# Minibinder design against a YprB ribonuclease H-like protein

The target is a YprB ribonuclease H-like domain-containing protein from Chloroflexota, possibly a single domain of it.

Target sequence: MTLPTLVLDVETQRLAHEVGGWEHVDRLGLAAAVVLDIGTGLFHRYAESDAERLVAQLHGAGHIVGYNVLRFDYTVLRPYGFEPERLEPAQTTDMLEHLMRRLGFRVSLDNVAAATLGTQKSADGLAAVAWYRQGEIAKVLDYCEEDVRITARLWEHGRAKHQIAYRDREYRLRTVPVAW

Starting binder, 94 residues: QRRALSPRERRALRRLLREEASDPDSIEAVAEEIKAIDVDNTQPLDEVKLMAREGADPEAILDFLFGVIEMLIRDYGLDLAAIREAIRRLRRAQ

Here is the predicted structure of the unmutated complex.
């Protein structure tokens, strides 16, 4: 049996300034997570109360794919029992880390997705936190699922085409070779 | 290119921010000028504006804004000189 390849994204309960800055990502709190199992095509949607099942799924993965997952999503999940050290480094593909190594700087998922896939999102992380505070958990989950779909499409594009597009600060379309 | 700020650069930038971002309106103006330099990473600067609108302690806002600027320089390749010029441009526009 082949262990699953999962695409992960999380949304948080709090903003960075509310927890003392970006050094304290572990304090942001899980509002929602979505996991796409590539092999089955199924989306798994998790609220905070489902965190135990989420963590179990991630610990059982053969491979986890995401955008900034190593520094952000994994850290958000540590208080819920996620232990990324159970995974070998090769079991995580962090597309932001990969792109940063090739470019020498970071680019946002929104930039890369828009340039590569033509995607346009209707909301951002501040909206997601506001929805969480209003009790609109379904909206938070829908937003998170949209991010997972985009992340998965970007990952598949890079595997098929071996390059990703982005817009630089002068709005010029650029490409970068990738090998994930 | 990514780099860390020197102690002298950190002190100079912090002093500039205190001079130019002392109230909610000036904080929002500084955030907007920086967003004009780097449209790729607007959410951290929108968070600064939210803090100002919510009436957060000015020193806490400045500490957070400073951390955002360091991150943008270190991780997203923003040029410190461009940031300083953008902030100073607000004074000339008055």
């Amino acid at each position: 049996m082949t262990l699953p390849t999962l695409v992960l994204d999380v949304e948080t309960q709090r903003l960075a300034h509310e927890v003392g800055g970006w050094e304290h990502v572990d304090r942001l709190g899980l509002a929602a997570a979505v996991v796409l199992d590539i092999g089955t095509g199924l989306f798994h949607r998790y609220a905070e109360s489902d965190a135990e099942r989420l963590v179990a799924q991630l610990h059982g993965a053969g491979h986890i794919v995401g955008y900034n997952v190593l520094r952000f999503d994994y850290t958000v999940l540590r208080p819920y029992g996620f232990e990324p050290e159970r995974l070998e480094p090769a079991q995580t593909t962090d597309m932001l880390e990969h792109l940063m190594r090739r470019l020498g700087f970071r680019v946002s998922l929104d930039n890369v997705a828009a340039a590569t896939l033509g995607t346009q999102k209707s909301a951002d992380g501040l909206a997601a936190v506001a929805w969480y505070r209003q009790g609109e958990i379904a909206k938070v989950l829908d937003y998170c699922e949209e991010d997972v779909r985009i992340t998965a499409r970007l990952w598949e594009h890079g595997r098929a085409k071996h390059q990703i597009a982005y817009r630089d600060r002068e709005y010029r379309l650029r490409t970068v070779p990738v090998a994930w | 290119q990514r780099r860390a700020l020197s102690p002298r650069e950190r002190r100079a930038l912090r002093r500039l921010l205190r001079e130019e971002a002392s109230d909610p309106d000036s904080i929002e103006a500084v955030a907007e000028e920086i967003k004009a330099i780097d449209v790729d990473n607007t959410q951290p600067l929108d968070e600064v504006k939210l803090m100002a609108r919510e009436g957060a302690d000015p020193e806490a806002i400045l500490d957070f804004l400073f951390g955002v600027i360091e991150m943008l320089i270190r991780d997203y390749g923003l040029d410190l000189a461009a940031i300083r010029e953008a902030i100073r441009r607000l004074r000339r526009a008055q």

The starting site spanned the target's L15–H17, R106–N111, D124–L126 and R169, reached mainly by the binder's third and fourth helices and nearby loops. All complexes were modeled, so structures and binding outcomes alike are predictions rather than measurements. Each trial mutated the best design so far and was compared with it.

## 1. V39->L + D75->E

Binder loop residue V39 had no steady contact, while D75, in helix 4, made a salt bridge and backbone hydrogen bond with target R106. With both mutations made, binding was predicted to be comparable, and neither was kept. The binder shifted: L39 packed on target F105, V107, D168 and R169, and E75 paired with target R71 instead. Binder D40 lost bonds to target S108, perhaps offsetting the gains.

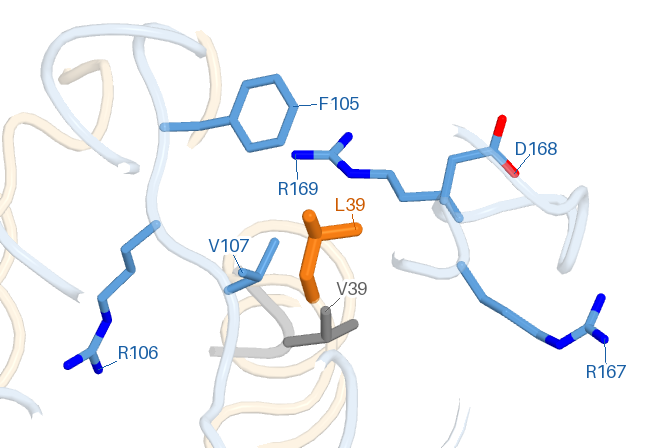
V39->L near target F105, V107 and R169, with the old binder laid onto the new pose (old side chain gray, new orange, target blue). Only one of the repeated predictions is pictured each time, with dashes for its possible hydrogen bonds; only those that persist from model to model count as bonds in the text.

## 2. Q43->L + E47->R

In binder helix 3, Q43 hydrogen-bonded to the backbone of target G125. E47 packed on target L15–H17, bonding to the A16 and H17 backbone and the H17 side chain. Once these mutations were in, predicted affinity was far lower. No reliable pose emerged. Leucine's side chain cannot hydrogen-bond, and arginine probably cannot replace a carboxylate facing backbone NH groups.

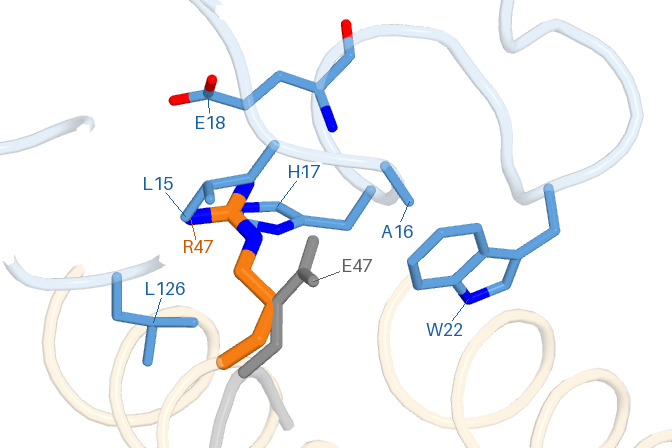
E47->R near target L15, A16 and H17, overlaid on the earlier pose.

## 3. E47->P + E54->I + D75->E

Binder E47 bonded to target A16 and H17, E54 grazed H17, and D75 paired with target R106. This variant's predicted affinity sank far below the best design so far. Its placement was uncertain. Proline removes the carboxylate and may distort helix 3, making it the likeliest cause.

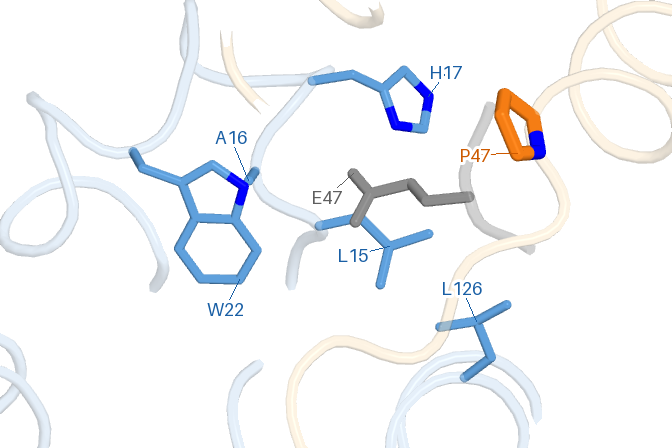
E47->P near target A16 and H17, overlaid on the earlier pose.

## 4. I37->Q + D40->T + N41->H

Binder I37, in helix 2, brushed target R169. In the following loop, D40 hydrogen-bonded to target S108 and N111, while N41 had no steady partner. Modeled recognition of the target was poorer. T40 packed on target V107 and bonded to S108 through its backbone, but aspartate's side-chain bonds were gone, which probably explains the decline. Q37 and H41 added no contacts.

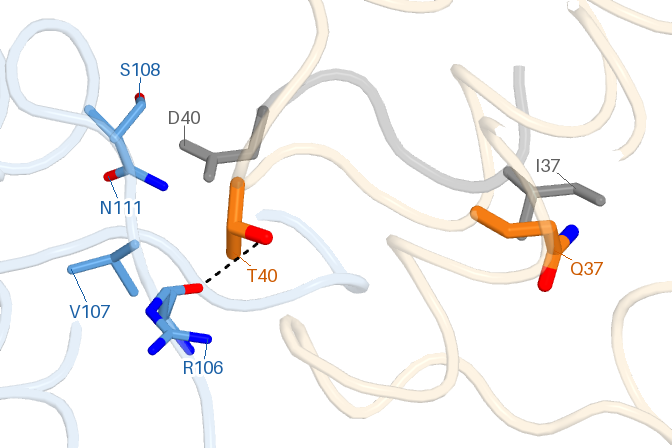
D40->T and I37->Q, with target V107, S108 and N111.

## 5. E47->I + F64->T

Binder E47 and helix 4's F64 both lay against target A16 and H17. The predicted outcome was a large loss of binding, with no dependable pose. Removing both the hydrogen bonds and the aromatic packing probably left this patch unsupported.

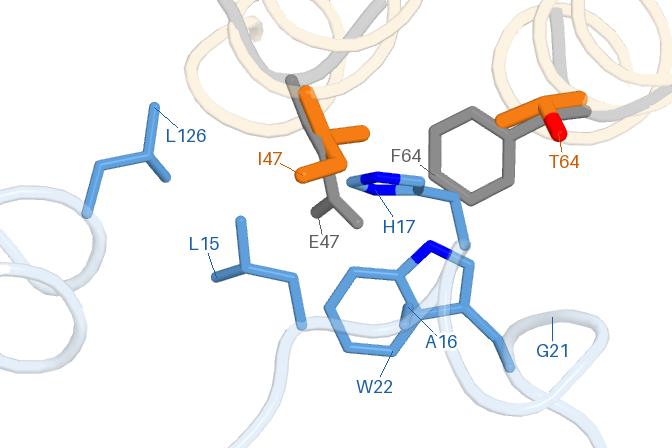
E47->I and F64->T near target A16 and H17, overlaid on the earlier pose.

## 6. D46->G + E47->I

Binder D46, in helix 3, sat near the like-charged target D124, and E47 bonded to target A16 and H17. For predicted binding, the pair was detrimental, though less so than trial 5. The pose was again uncertain. Any relief of repulsion apparently could not compensate for losing E47, and glycine may also loosen the helix.

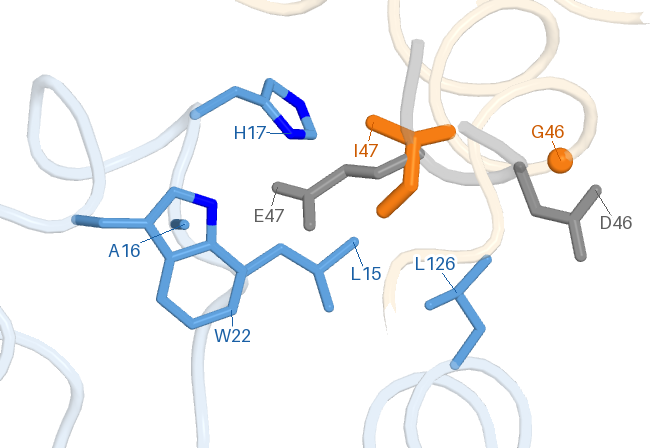
E47->I and D46->G near target A16, H17 and L126, overlaid on the earlier pose.

## 7. M51->F + F64->M + Y76->H

Binder M51, in helix 3, packed on target H17, and F64 on A16 and H17. Y76, in helix 4, lay against target R106 and made a backbone hydrogen bond to R169. With these mutations, binding was expected to be much poorer. No convincing complex formed, perhaps because two separate packing patches changed at once.

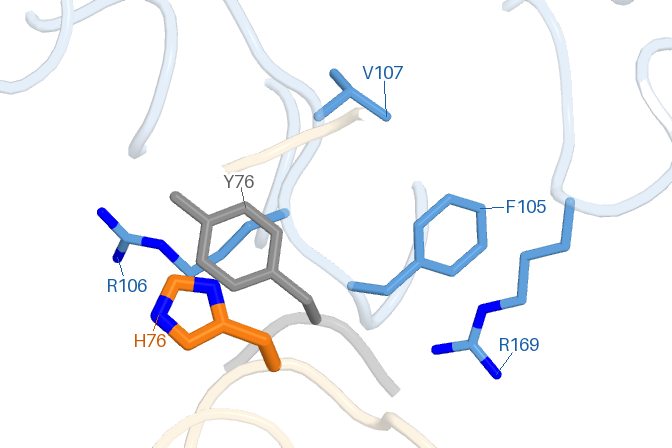
Y76->H near target R106 and R169.

## 8. E47->Y + F64->H + Y76->Q

Binder E47 and F64 met target A16 and H17, while Y76 packed on target R106. Once all three were replaced, computed affinity was far lower, and the binder could not be placed reliably. Losing the carboxylate and two large hydrophobic rings offered several possible causes.

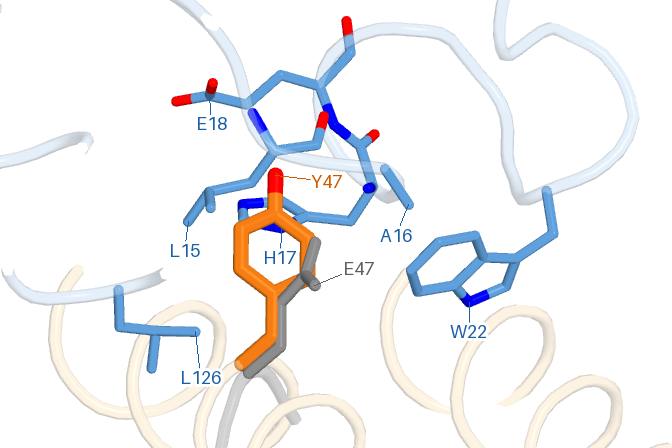
E47->Y near target A16 and H17, overlaid on the earlier pose.

## 9. D38->E + E47->K

Binder loop residue D38 only skimmed target R169, whereas E47 bonded to target A16 and H17. Predicted affinity fell far below the best design so far, with no trustworthy pose. The first change was conservative, so suspicion fell on lysine, which cannot accept the bonds glutamate did.

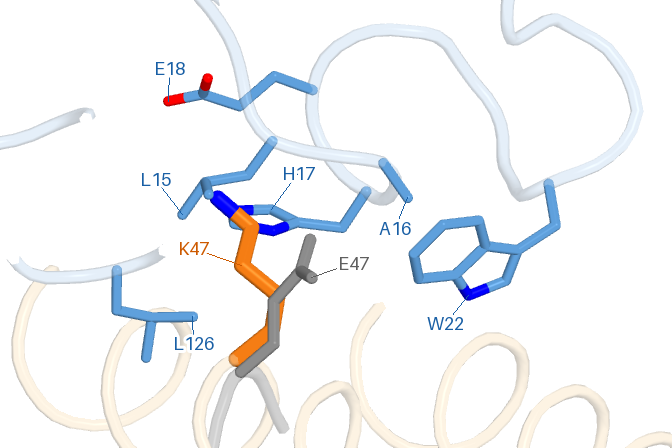
E47->K near target A16, H17 and E18, overlaid on the earlier pose.

## 10. Q43->E + A56->M

Binder Q43 packed on target G125 and L126 and bonded to the G125 backbone, while loop residue A56 had no steady contact. Modeled recognition was better, and both mutations were carried forward. E43 kept the G125 bond and packed on target D124 despite their like charges. M56 reached target H17, and binder M71 now met target W22. The added packing may have outweighed the repulsion.

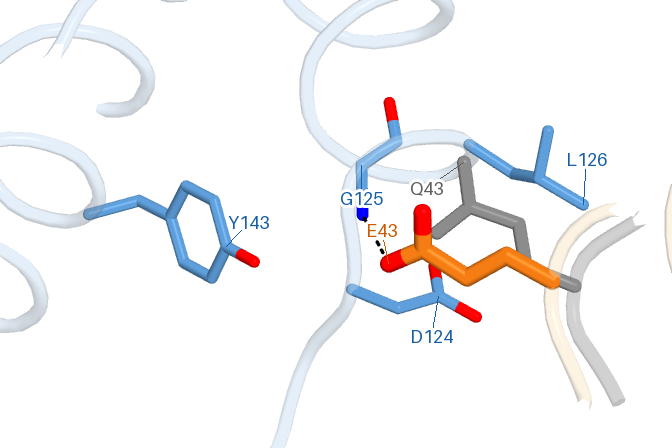
Q43->E beside target D124, G125 and L126.

## 11. E47->P + M56->V

Binder E47 bonded to target A16 and H17, and M56 packed on H17. The computed outcome was a large loss of binding. No pose could be trusted, as with proline in trial 3, and the shorter valine may also have fallen short of H17.

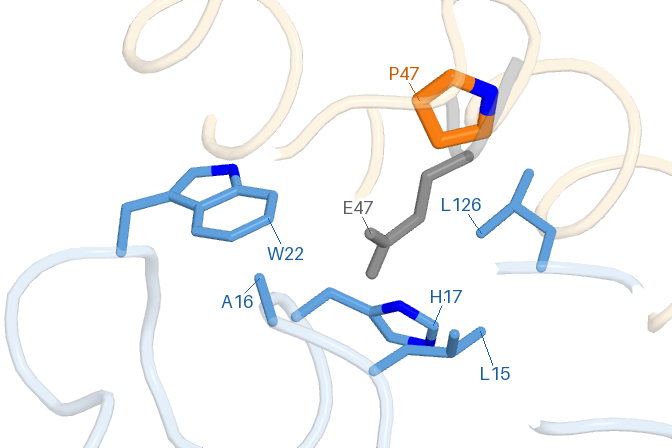
E47->P near target L15, A16 and H17, overlaid on the earlier pose.

## 12. E43->D + E47->M

Binder E43 bonded to the backbone of target G125, and E47 to target A16 and H17. For predicted binding, these mutations were strongly detrimental, leaving the pose unresolved. Aspartate may be too short to reach G125, and methionine offers glutamate's approximate length without its carboxylate.

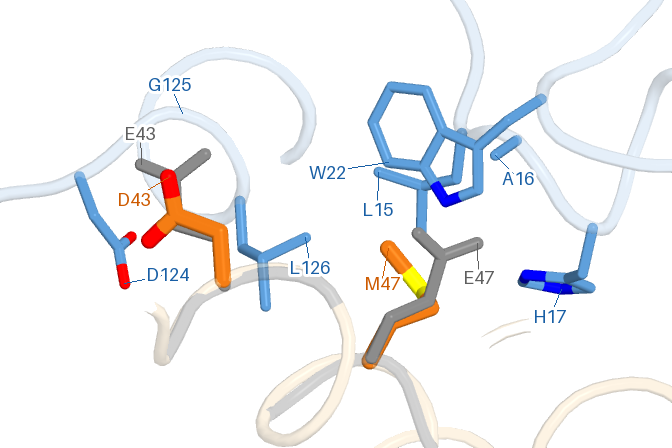
E47->M and E43->D near target H17, D124 and G125, overlaid on the earlier pose.

## 13. V39->L + L78->F

In the best design so far, binder loop residues V39 and L78 packed on target Y171 and R169, respectively. With both enlarged, binding was predicted to be comparable, and neither mutation was kept. L39 still met Y171, while F78 had no steady contact, suggesting that this edge of the site tolerated change without rewarding bulk.

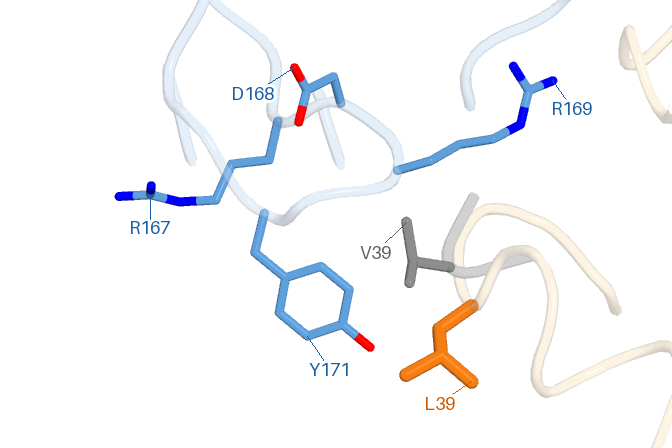
V39->L beside target R169 and Y171.

## 14. I37->L + G67->E

Binder I37 lightly touched target R169, and G67, in helix 4, had no steady partner. Once these mutations were in, predicted affinity was higher, and both were kept. L37 remained marginal, while E67 packed on target W22 and hydrogen-bonded to its backbone. That contact, and perhaps a steadier helix without glycine, could explain the gain, though neither mutation was tested alone.

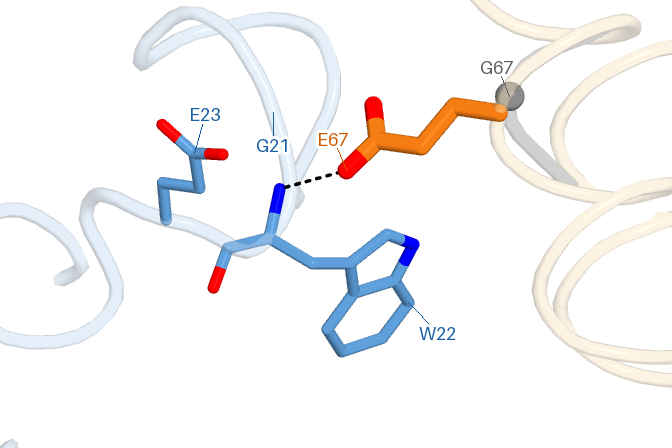
G67->E beside target G21, W22 and E23.

## 15. R2->A + S6->T + D75->E

In the binder's N-terminal loop, R2 sat near the like-charged target R71, and S6 had no steady contact. D75 retained only its backbone bond to target R106. Predicted affinity rose above the best design so far, and all three were carried forward. A2 packed on target F105, T6 stayed uninvolved, and E75 formed salt bridges with target R71 and R106. Less repulsion and a longer acid plausibly worked together, since D75->E had brought no net gain in trial 1, with binder R2 present.

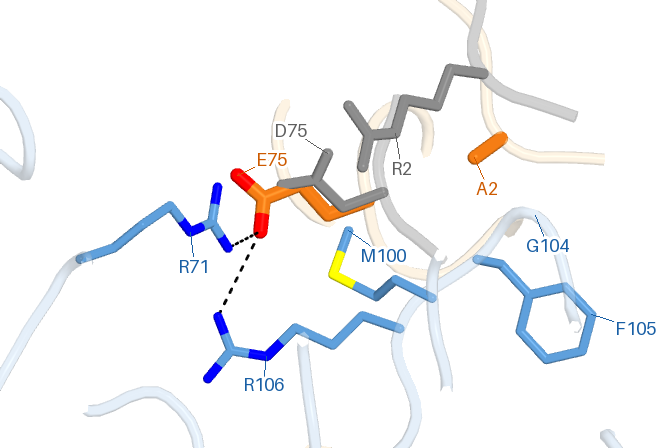
D75->E and R2->A near target R71, F105 and R106.

## 16. E43->R + F64->Y + M71->A

Binder E43 bonded to target G125 and packed on D124 and L126. F64 packed on target A16, H17 and W22, and M71, in helix 4, on W22. Modeled recognition was far poorer. R43 packed on G125 and L126 without the backbone bond, Y64 gained a bond to W22 but left A16, and A71 lost contact. Binder D40 also lost a bond to target S108. These losses probably outweighed the removal of the like charge beside target D124.

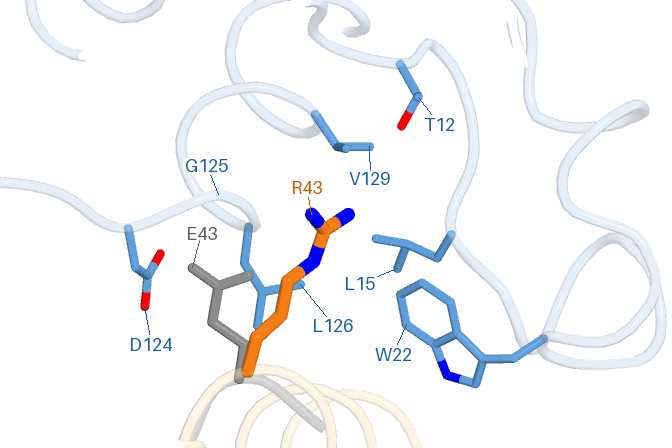
E43->R near target D124, G125 and L126.

## 17. D38->S + F64->I

Binder D38 grazed target R169 and Y171, while F64 packed on target A16, H17 and W22. The predicted outcome was a large loss of binding, with no credible pose. Given how peripheral D38 was, the likelier cause was that branched isoleucine could not replace the broad, flat ring.

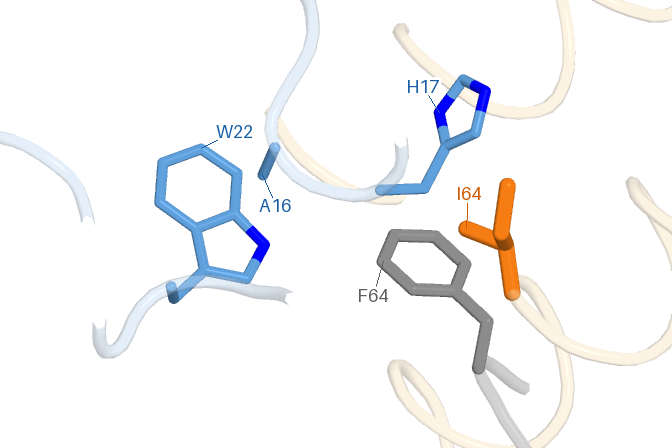
F64->I near target A16, H17 and W22.

## What the target wants from a binder

The best design overall came from trial 15 and was predicted to bind far better than the start, with a confidently modeled interface. It carried R2->A + S6->T + I37->L + Q43->E + A56->M + G67->E + D75->E.

Final sequence: QARALTPRERRALRRLLREEASDPDSIEAVAEEIKALDVDNTEPLDEVKLMAREGMDPEAILDFLFEVIEMLIREYGLDLAAIREAIRRLRRAQ

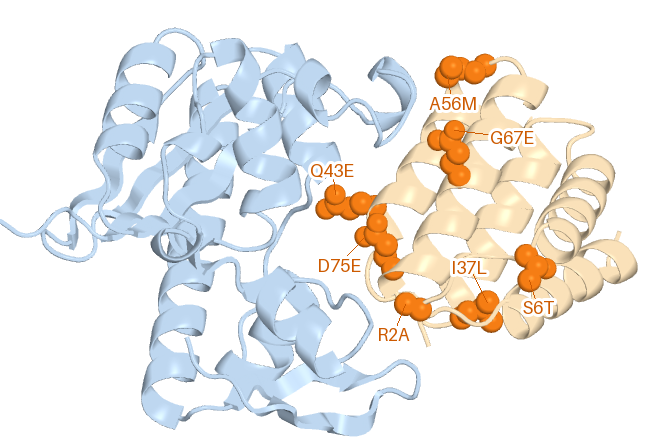
The final complex, with the target pale blue, the binder pale orange and side chains that differ from the start as orange spheres.

The predictions favor keeping binder E47, whose carboxylate bonded to target A16 and H17, and F64, whose ring packed on target A16, H17 and W22. Every variant replacing either fared worse, although each carried other mutations too. Around them, the models favor hydrophobic packing from binder M51 and M56 on target H17 and from binder M71 on target W22. Binder E67 arrived with a predicted gain, but its W22 contact was not evident in the final model.

Elsewhere, the predictions favor aspartate at binder position 40 for target S108 and N111, and glutamate or glutamine at 43 for the backbone of target G125. At the target's basic R71 and R106 patch, they favor binder E75 together with a small, neutral residue at position 2, and Y76 against R106. They argue against basic, hydrophobic or proline replacements at binder position 47, and showed no benefit from extra bulk at 39 or 78.